# Design review: an antibody Fv against macrophage migration inhibitory factor

The binder covered a surface of macrophage migration inhibitory factor made mostly of loops: a helix end and the lysine- and tyrosine-bearing loop after it, a glycine-rich turn, and the C-terminal stretch. All structures and outcomes here came from a structure prediction model, and none was measured in a laboratory.

Target sequence: MPLVTVLTDVDAVIAAKKEVAAMVHNAVKTALGKPDQYITVALTKAECVMVAGQEASVVVEVDSIGGDFGAVIATIADGLKAHGVEPSKVTGTFRGVSFKEFAMNGRPLG

Starting binder: VH: EVQLVQSGAEVKKPGSSVKVSCKASGGKFYAYGFSWVRQAPGQGLEWMGVIFPIFDTADYAQKFQGRVTITADESTSTAYMELSSLRSEDTAVYYCARTDSGDSMSTLAYWGQGTLVTVSS VL: NFMLTQPHSVSESPGKTVTISCTRSSGSISSSAVQWYQQRPGSAPTTVIYRGNKRPSGVPDRFSGSIDSSSNSASLTISGLKTEDEADYYCQSYDSSLDADVFGGGTKLTVL

Structure prediction before any mutation:
């Protein structure tokens, strides 16, 4: 069950928020082999995001029960190019979580 | 310990329906996906569909759309597969399978023992 | 909307190495994780490889998996073959366009 948070101060990404969220959803679905019902994407506007000392950047956090995390971030970074974001301005983290650390539909999984 | 225990073998006439049960233990039943896979004698594995009890939603293989219904009962921790309008080519072993507890929803990690359904005139 | 194609059968002698291929007909083999299942006669399948190259606990390290993007295929390699490895082997991947699992046709491994 992937939970993906995208935090950014890039106006172009915010202006295309639904398109970006859909791109992230599809990247996760394909890369991790997860059904639509289990994927959550949140796009969060920030006042300032700095990656490598440069503003106008993106942070991606992926929490998931299982999956190959490396392919997910690369695919998302590629998709952000269409919105004027170079991969050098994208930093992502991966966190494998257990069923005990996850809830969906108001119910704990573990 | 994860166990999937299926209902017993059945002999059915063409045109009837069969409903196979799969009782699961281990973990919270609603947190997993339960798939149904069949195998005709001497043939390969054929995916039929999956249920996700936490959302009460199911996906079906196109071949079985309209003939198969997959359901789940949380109170008994049991998944069901019902196949209607049975034909002789539906003679197969029917397996239920569940995902691993912490790995991937695309992996069929635990399998039931199989249920032989024979369709004969 | 894609198929996974496996050789119908393969055979090899004890102690040798065999490779079973799984070729995807459209789209990239790398776009979804690939699993491998072993099925001995009269038994339910069991997982021997998941997510392309990972082994579940209890699976011997002589079982390995790989992905080859140039041939658009996955491979299961079994080294140091034993007679107990004689089984049917299936690859499986997820088709996100259909929300469906796809199995290969299966490969009968004979250990002679």
């Amino acid at each position: 069950m992937p939970l993906v948070t995208v935090l950014t101060d890039v106006d172009a990404v915010i202006a295309a928020k639904k398109e970006v969220a859909a791109m992230v959803h599809n990247a996760v679905k394909t890369a991790l082999g997860k059904p639509d019902q289990y994927i959550t994407v949140a796009l969060t506007k920030a006042e300032c995001v700095m990656v490598a000392g440069q503003e106008a950047s993106v942070v991606v956090e992926v929490d998931s029960i299982g999956g190959d995390f490396g392919a997910v971030i690369a695919t998302i970074a590629d998709g952000l190019k269409a919105h004027g974001v170079e991969p050098s301005k994208v930093t992502g983290t991966f966190r494998g979580v257990s069923f005990k650390e996850f809830a969906m539909n108001g119910r704990p999984l573990g | 310990e994860v166990q999937l225990v299926q209902s017993g073998a059945e002999v059915k006439k063409p045109g009837s329906s069969v409903k196979v049960s799969c009782k699961a233990s281990g973990g919270k039943f609603y947190a997993y996906g339960f798939s149904w896979v069949r195998q005709a004698p001497g043939q390969g594995l054929e995916w039929m569909g999956v249920i996700f009890p936490i959302f009460d939603t199911a996906d079906y293989a196109q071949k079985f759309q309209g003939r198969v219904t997959i359901t789940a009962d949380e109170s008994t921790s049991t998944a069901y597969m019902e196949l209607s309008s049975l034909r002789s080519e539906d003679t197969a072993v029917y397996y239920c399978a569940r995902t691993d507890s912490g790995d991937s929803m695309s992996t069929l990690a635990y399998w039931g023992q199989g249920t032989l359904v024979t369709v004969s005139s | 909307n894609f198929m996974l194609t496996q050789p119908h059968s393969v055979s090899e002698s004890p102690g040798k190495t065999v490779t079973i291929s799984c070729t995807r007909s459209s789209g990239s083999i790398s776009s979804s994780a690939v699993q491998w299942y072993q099925q001995r006669p009269g038994s339910a399948p069991t997982t021997v490889i998941y997510r392309g190259n990972k082994r579940p606990s209890g699976v011997p390290d002589r079982f390995s998996g790989s992905i080859d993007s140039s041939s658009n295929s996955a491979s299961l390699t079994i080294s140091g073959l034993k007679t107990e490895d004689e089984a049917d082997y299936y690859c499986q991947s997820y088709d996100s366009s259909l929300d469906a699992d796809v199995f290969g046709g299966g490969t009968k491994l004979t250990v002679l």

Numbering is sequential along each chain, with no antibody scheme. Binder residues are marked heavy or light, and all others belong to the target. Each variant was compared with the parent sequence, the best design up to that point.

## The Gly33–Tyr38 loop and the C-terminal stretch

The first variant carried heavy D59Q/M105R. Heavy Asp59 had only grazed Gln37, while heavy Met105 lay against Lys34 and Tyr38. The variant ranked about level with the parent sequence and was not kept. The arginine met Pro35 and formed a backbone hydrogen bond with Gly33, and heavy Asp103 gained one with Lys34, so the new contacts may simply have offset the old.

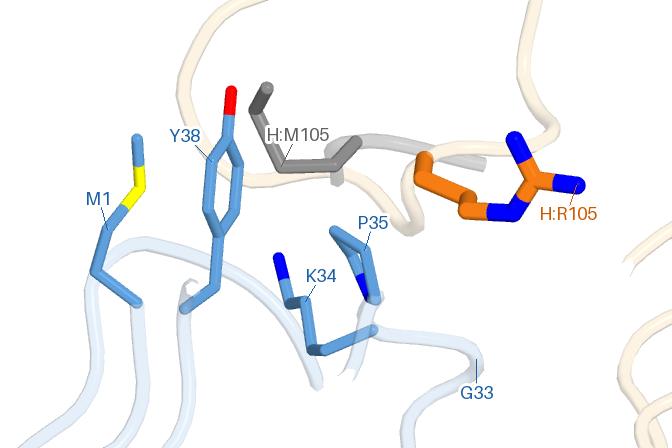
Heavy M105R, with the old side chain in gray, the new one in orange, and target Met1, Gly33, Lys34, Pro35 and Tyr38 in blue. Here and below, any dashes link polar atoms that lie close in one sampled model; the text follows the consensus of the predictions, so the two can differ.

Heavy F52I, paired with light S32H, replaced a ring resting on Pro35 and Tyr38; light Ser32 had just brushed Thr30. This variant came out behind in the prediction. The model could not place it reliably, but a branched aliphatic group plausibly covered proline and tyrosine less well than a flat ring.

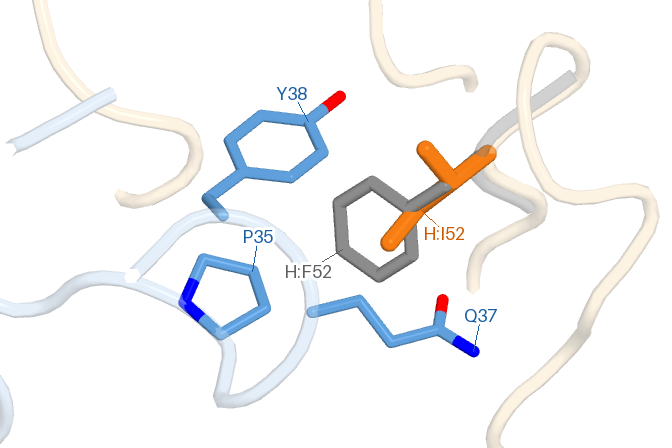
Heavy F52I beside target Pro35, Gln37 and Tyr38.

Heavy Y30W/F52Y/S104R changed that same ring along with heavy Tyr30, which lay along Arg107 and hydrogen-bonded to the Pro108 backbone, and heavy Ser104, which skimmed Leu32 and Lys34. It ranked far worse. No dependable structure emerged; crowding by three larger side chains, or positive charge near Lys34, could have been responsible.

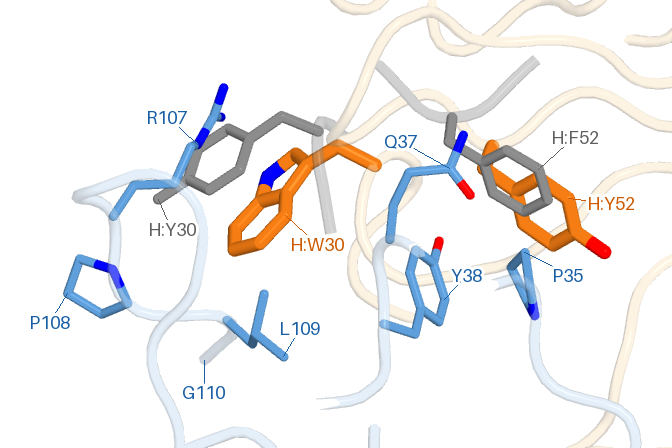
Heavy Y30W/F52Y with target Pro35, Gln37, Tyr38 and Arg107 through Gly110.

Heavy S101D/M105Y altered a serine at the fringe of Ile65 and Phe99, and the methionine over Lys34 and Tyr38. The pair came out ahead in the prediction and became the parent sequence. The aspartate stayed peripheral and the tyrosine leaned on Lys34, so the contacts did not readily explain the gain.

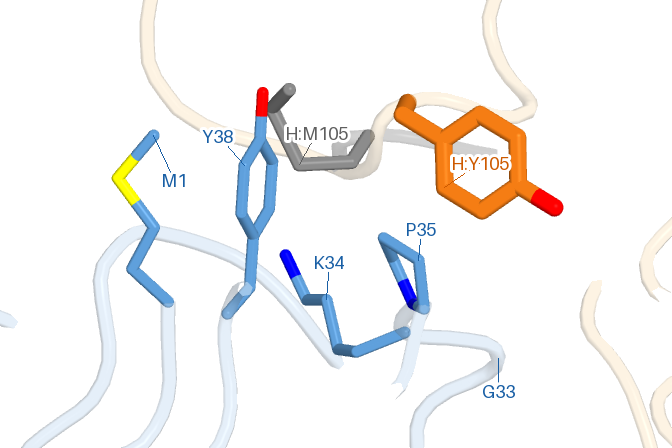
Heavy M105Y near target Met1, Gly33, Lys34, Pro35 and Tyr38.

Heavy F55L and light Y94F trimmed two aromatics, the first touching Gln37, Met104 and Asn105, the second Gly33. By the model, this variant was far less likely to bind. Its placement was uncertain, and either the missing heavy-chain ring or the missing light-chain hydroxyl may have mattered.

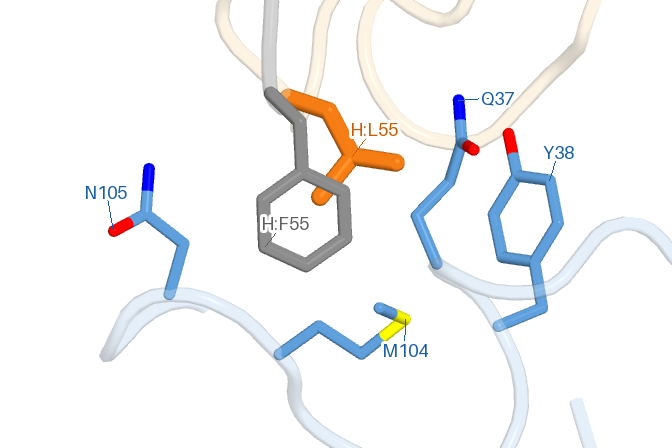
Heavy F55L among target Gln37, Tyr38, Met104 and Asn105.

Heavy Y30W returned with light S96Q. The tyrosine still held Arg107 and Pro108, and light Ser96 touched Lys29 and shared a backbone hydrogen bond with it. The result was far inferior by the score, again without a trustworthy structure. Tryptophan may have been unable to reproduce the tyrosine's hydrogen bond, though the longer glutamine could also have interfered.

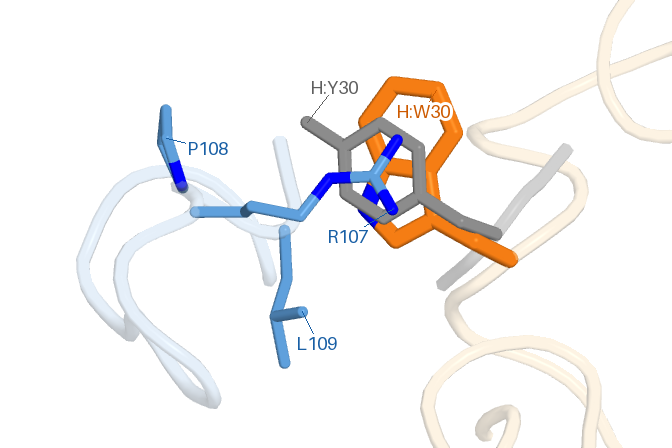
Heavy Y30W next to target Arg107, Pro108 and Leu109.

## Heavy-chain loops at Met1, Lys34 and Pro108

Heavy D103P came with light A33S. Heavy Asp103 had made only marginal contact with Gly66 and Gly67, and light Ala33 had no consistent partner. The variant ranked better, and both edits were carried forward. The proline settled against Met1 and Tyr38, while the serine grazed Ala31. Heavy Asp101 gained a salt bridge and a backbone hydrogen bond with Lys34, and heavy Ile54 reached Tyr38, although some contacts, including the light Ser96 bond to Lys29, disappeared. Proline probably supplied both nonpolar surface and a stiffer loop.

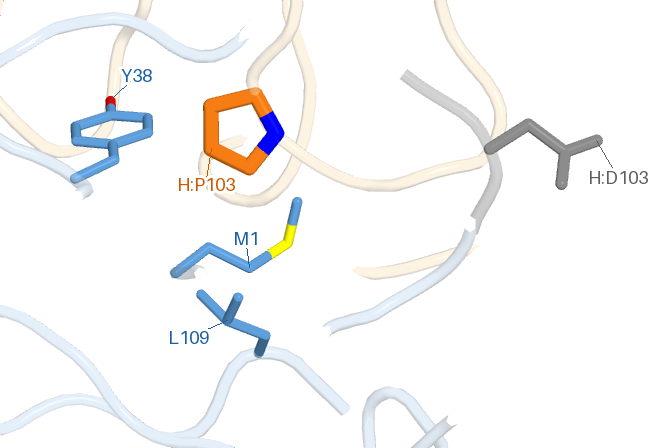
Heavy D103P with target Met1, Tyr38 and Leu109, the old binder overlaid on the new pose.

Heavy T57A/P103D removed a hydroxyl that hydrogen-bonded to Gln37 and exchanged the proline on Met1 and Tyr38 for aspartate. These edits were expected to hurt greatly. The alanine scarcely reached Gln37, and the aspartate sat loosely by Lys34, Gly66 and Gly67. Heavy Asp101 lost its bonds to Lys34, and heavy Tyr105 its backbone bond to Gly33. This supported a loop-organizing role for proline, although the threonine's share could not be separated.

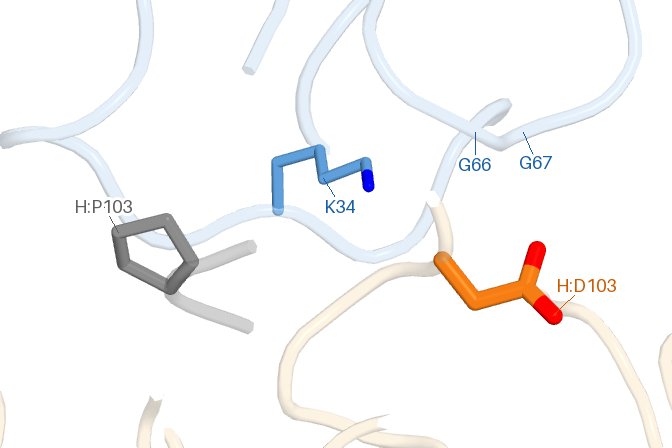
Heavy P103D with target Lys34, Gly66 and Gly67, the old binder overlaid on the new pose.

Heavy Y30F/S104K took the hydroxyl from the tyrosine bonded to Pro108 and replaced a serine now lying against Lys34. It came out far behind in the prediction. Phenylalanine kept Arg107 but lost the hydrogen bond, the new lysine made only glancing contacts, and the heavy Asp101 salt bridge vanished. Both the missing hydroxyl and repulsion from Lys34 were plausible causes.

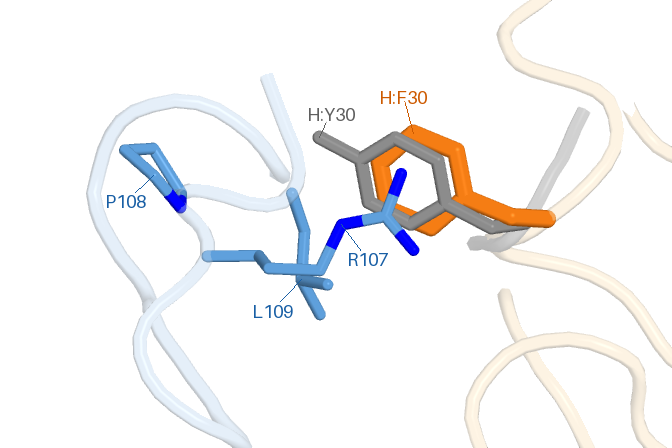
Heavy Y30F beside target Arg107, Pro108 and Leu109.

Heavy D101N/Y105M was combined with light Y94F. Heavy Asp101 had paired with Lys34 and touched Ile65, heavy Tyr105 covered Lys34 and Pro35, and light Tyr94 met Lys29 and Gly33. The variant ranked worse. Neutral asparagine lost the bonds to Lys34, methionine kept Gly33 and Pro35 but released Lys34, and phenylalanine preserved the light-chain contacts. A looser modelled hold on Lys34 was the likeliest reason.

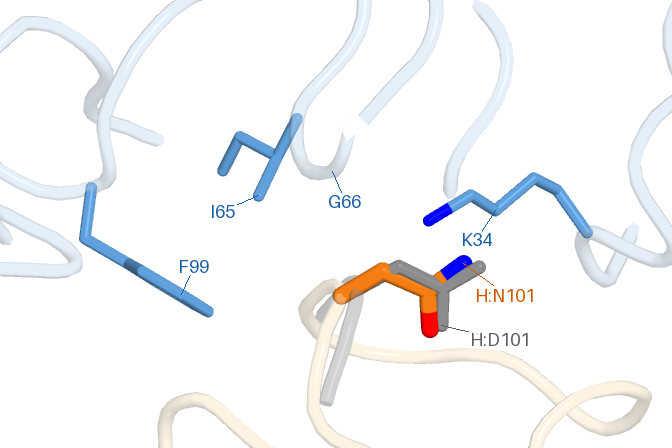
Heavy D101N near target Lys34, Ile65, Gly66 and Phe99.

## The patch between Tyr38 and Asn105

Heavy I54T was tried with light S31L. Heavy Ile54 had contacted Tyr38, Met104 and Arg107, with a backbone hydrogen bond to Asn105; light Ser31 brushed Thr30 and Ala31. The ranking was essentially unchanged, and the parent sequence stayed. Threonine retained only Tyr38 and the Asn105 bond, and leucine found no stable contact. Heavy Phe55 picked up Met104 and heavy Tyr30 reached Leu109, perhaps compensating.

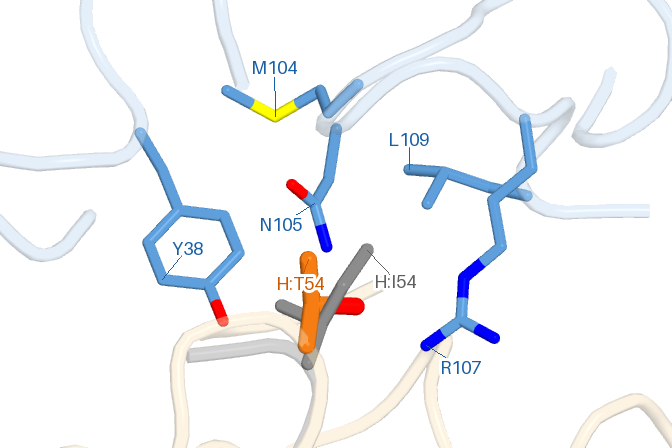
Heavy I54T among target Tyr38, Met104, Asn105, Arg107 and Leu109.

Heavy I54L with light S31L/D99N revisited both positions and changed light Asp99, which formed a salt bridge with Lys29 but sat near the like-charged Asp36. This variant was superior by the score and became the parent sequence. Heavy Leu54 fitted against Tyr38, Met104, Asn105 and Arg107 without the Asn105 bond, while heavy Phe55 gained a backbone bond to Tyr38 and heavy Thr57 closed on Gln37. Light Asn99 hydrogen-bonded to Lys29, and light Leu31 remained peripheral. Better packing, relief of charge repulsion, or both may have helped.

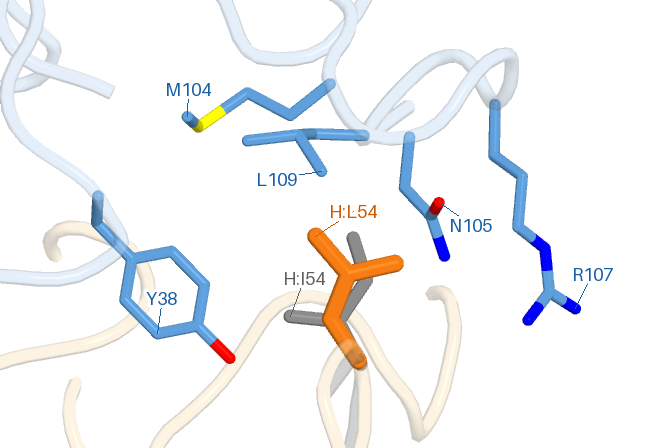
Heavy I54L facing target Tyr38, Met104, Asn105, Arg107 and Leu109.

## The helix end from Lys29 to Leu32

Heavy S106N and light S28N enlarged two serines, the first skimming Leu32 and Gly33, the second without a regular target contact. The model judged this variant less likely to bind. Heavy Asn106 bonded to the Leu32 backbone, but light Ser32 lost its bond to the Thr30 backbone and heavy Thr57 its packing against Gln37. The new bond may have come at the expense of the fit elsewhere.

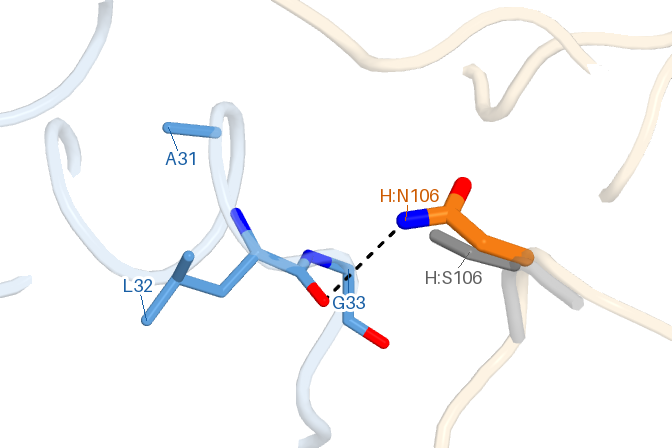
Heavy S106N beside target Ala31, Leu32 and Gly33.

Light L31W/S96Q replaced a leucine loosely bordering Thr30, Ala31, Ala71 and Thr75, and a serine that touched Lys29 and Thr30 and hydrogen-bonded to the latter. The edits were expected to hurt. Tryptophan made only faint contacts, and glutamine kept Thr30 but lost Lys29. Light Arg51 came close to the like-charged Lys34, and the heavy Phe55 and light Ser32 hydrogen bonds disappeared, suggesting that extra bulk had shifted the binder.

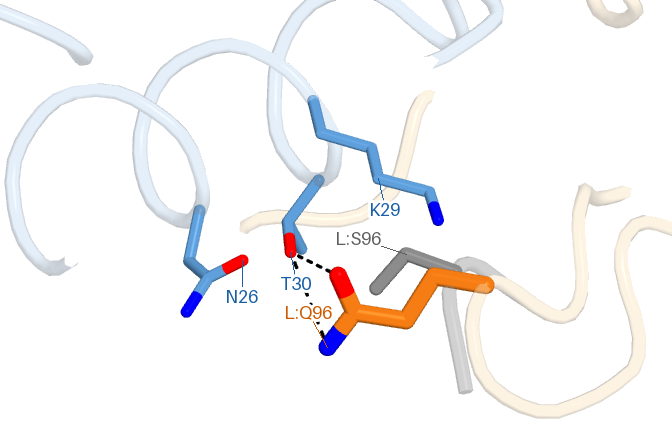
Light S96Q near target Asn26, Lys29 and Thr30.

Heavy Y105I, with light L31F, changed the ring covering Lys34 and Pro35 and the same peripheral leucine. It ranked worse. Isoleucine kept the backbone bond to Gly33 but covered neither Lys34 nor Pro35, and phenylalanine added no firm contact. Hydrogen bonds gained elsewhere apparently did not make up for the lost packing.

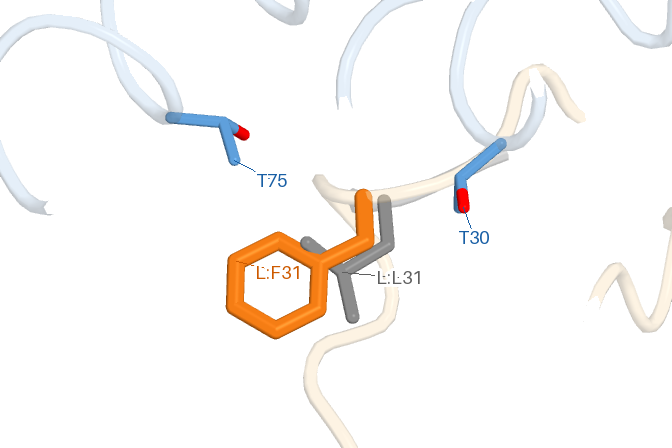
Light L31F with target Thr30 and Thr75.

## The whole interface

The best design carried heavy I54L/S101D/D103P/M105Y and light S31L/A33S/D99N. It ranked far better than the start, with moderate confidence in its predicted interface.

Final binder: VH: EVQLVQSGAEVKKPGSSVKVSCKASGGKFYAYGFSWVRQAPGQGLEWMGVIFPLFDTADYAQKFQGRVTITADESTSTAYMELSSLRSEDTAVYYCARTDDGPSYSTLAYWGQGTLVTVSS VL: NFMLTQPHSVSESPGKTVTISCTRSSGSISLSSVQWYQQRPGSAPTTVIYRGNKRPSGVPDRFSGSIDSSSNSASLTISGLKTEDEADYYCQSYDSSLNADVFGGGTKLTVL

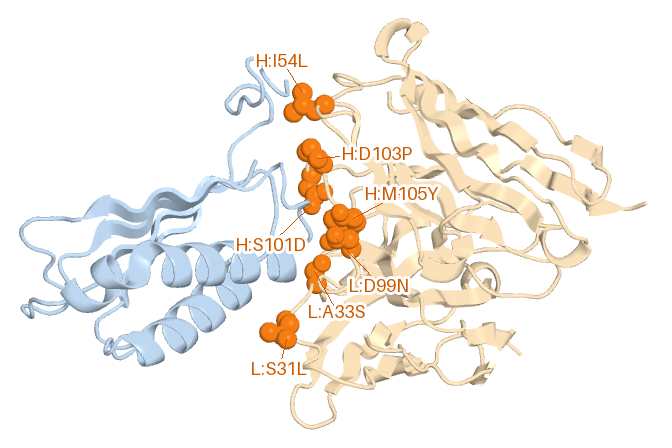
The final complex, with the target in pale blue, the binder in pale orange, and side chains that differ from the start as orange spheres.

Because edits always came in groups, preferences at single positions remained inferences. At the center, the predictions favored an acid at heavy 101 to pair with Lys34, tyrosine at heavy 105 over Lys34 and Pro35, and proline at heavy 103 against Met1 and Tyr38. Around Tyr38, they favored phenylalanines at heavy 52 and 55, leucine at heavy 54, and threonine at heavy 57 bonding to Gln37.

At the C-terminal edge, they favored tyrosine at heavy 30, offering a ring to Arg107 and a hydroxyl to Pro108; heavy Glu74 also paired with Arg107 but was never varied. At the helix end, they favored tyrosine at light 94, small serines at light 32 and 96, and neutral asparagine at light 99.

The changes to avoid, by these predictions, were long positive side chains at heavy 104, aliphatic replacements for the central rings, loss of the heavy Tyr30 hydroxyl, and extra bulk by the helix, whether at heavy 106, at light 96 or as aromatics at light 31.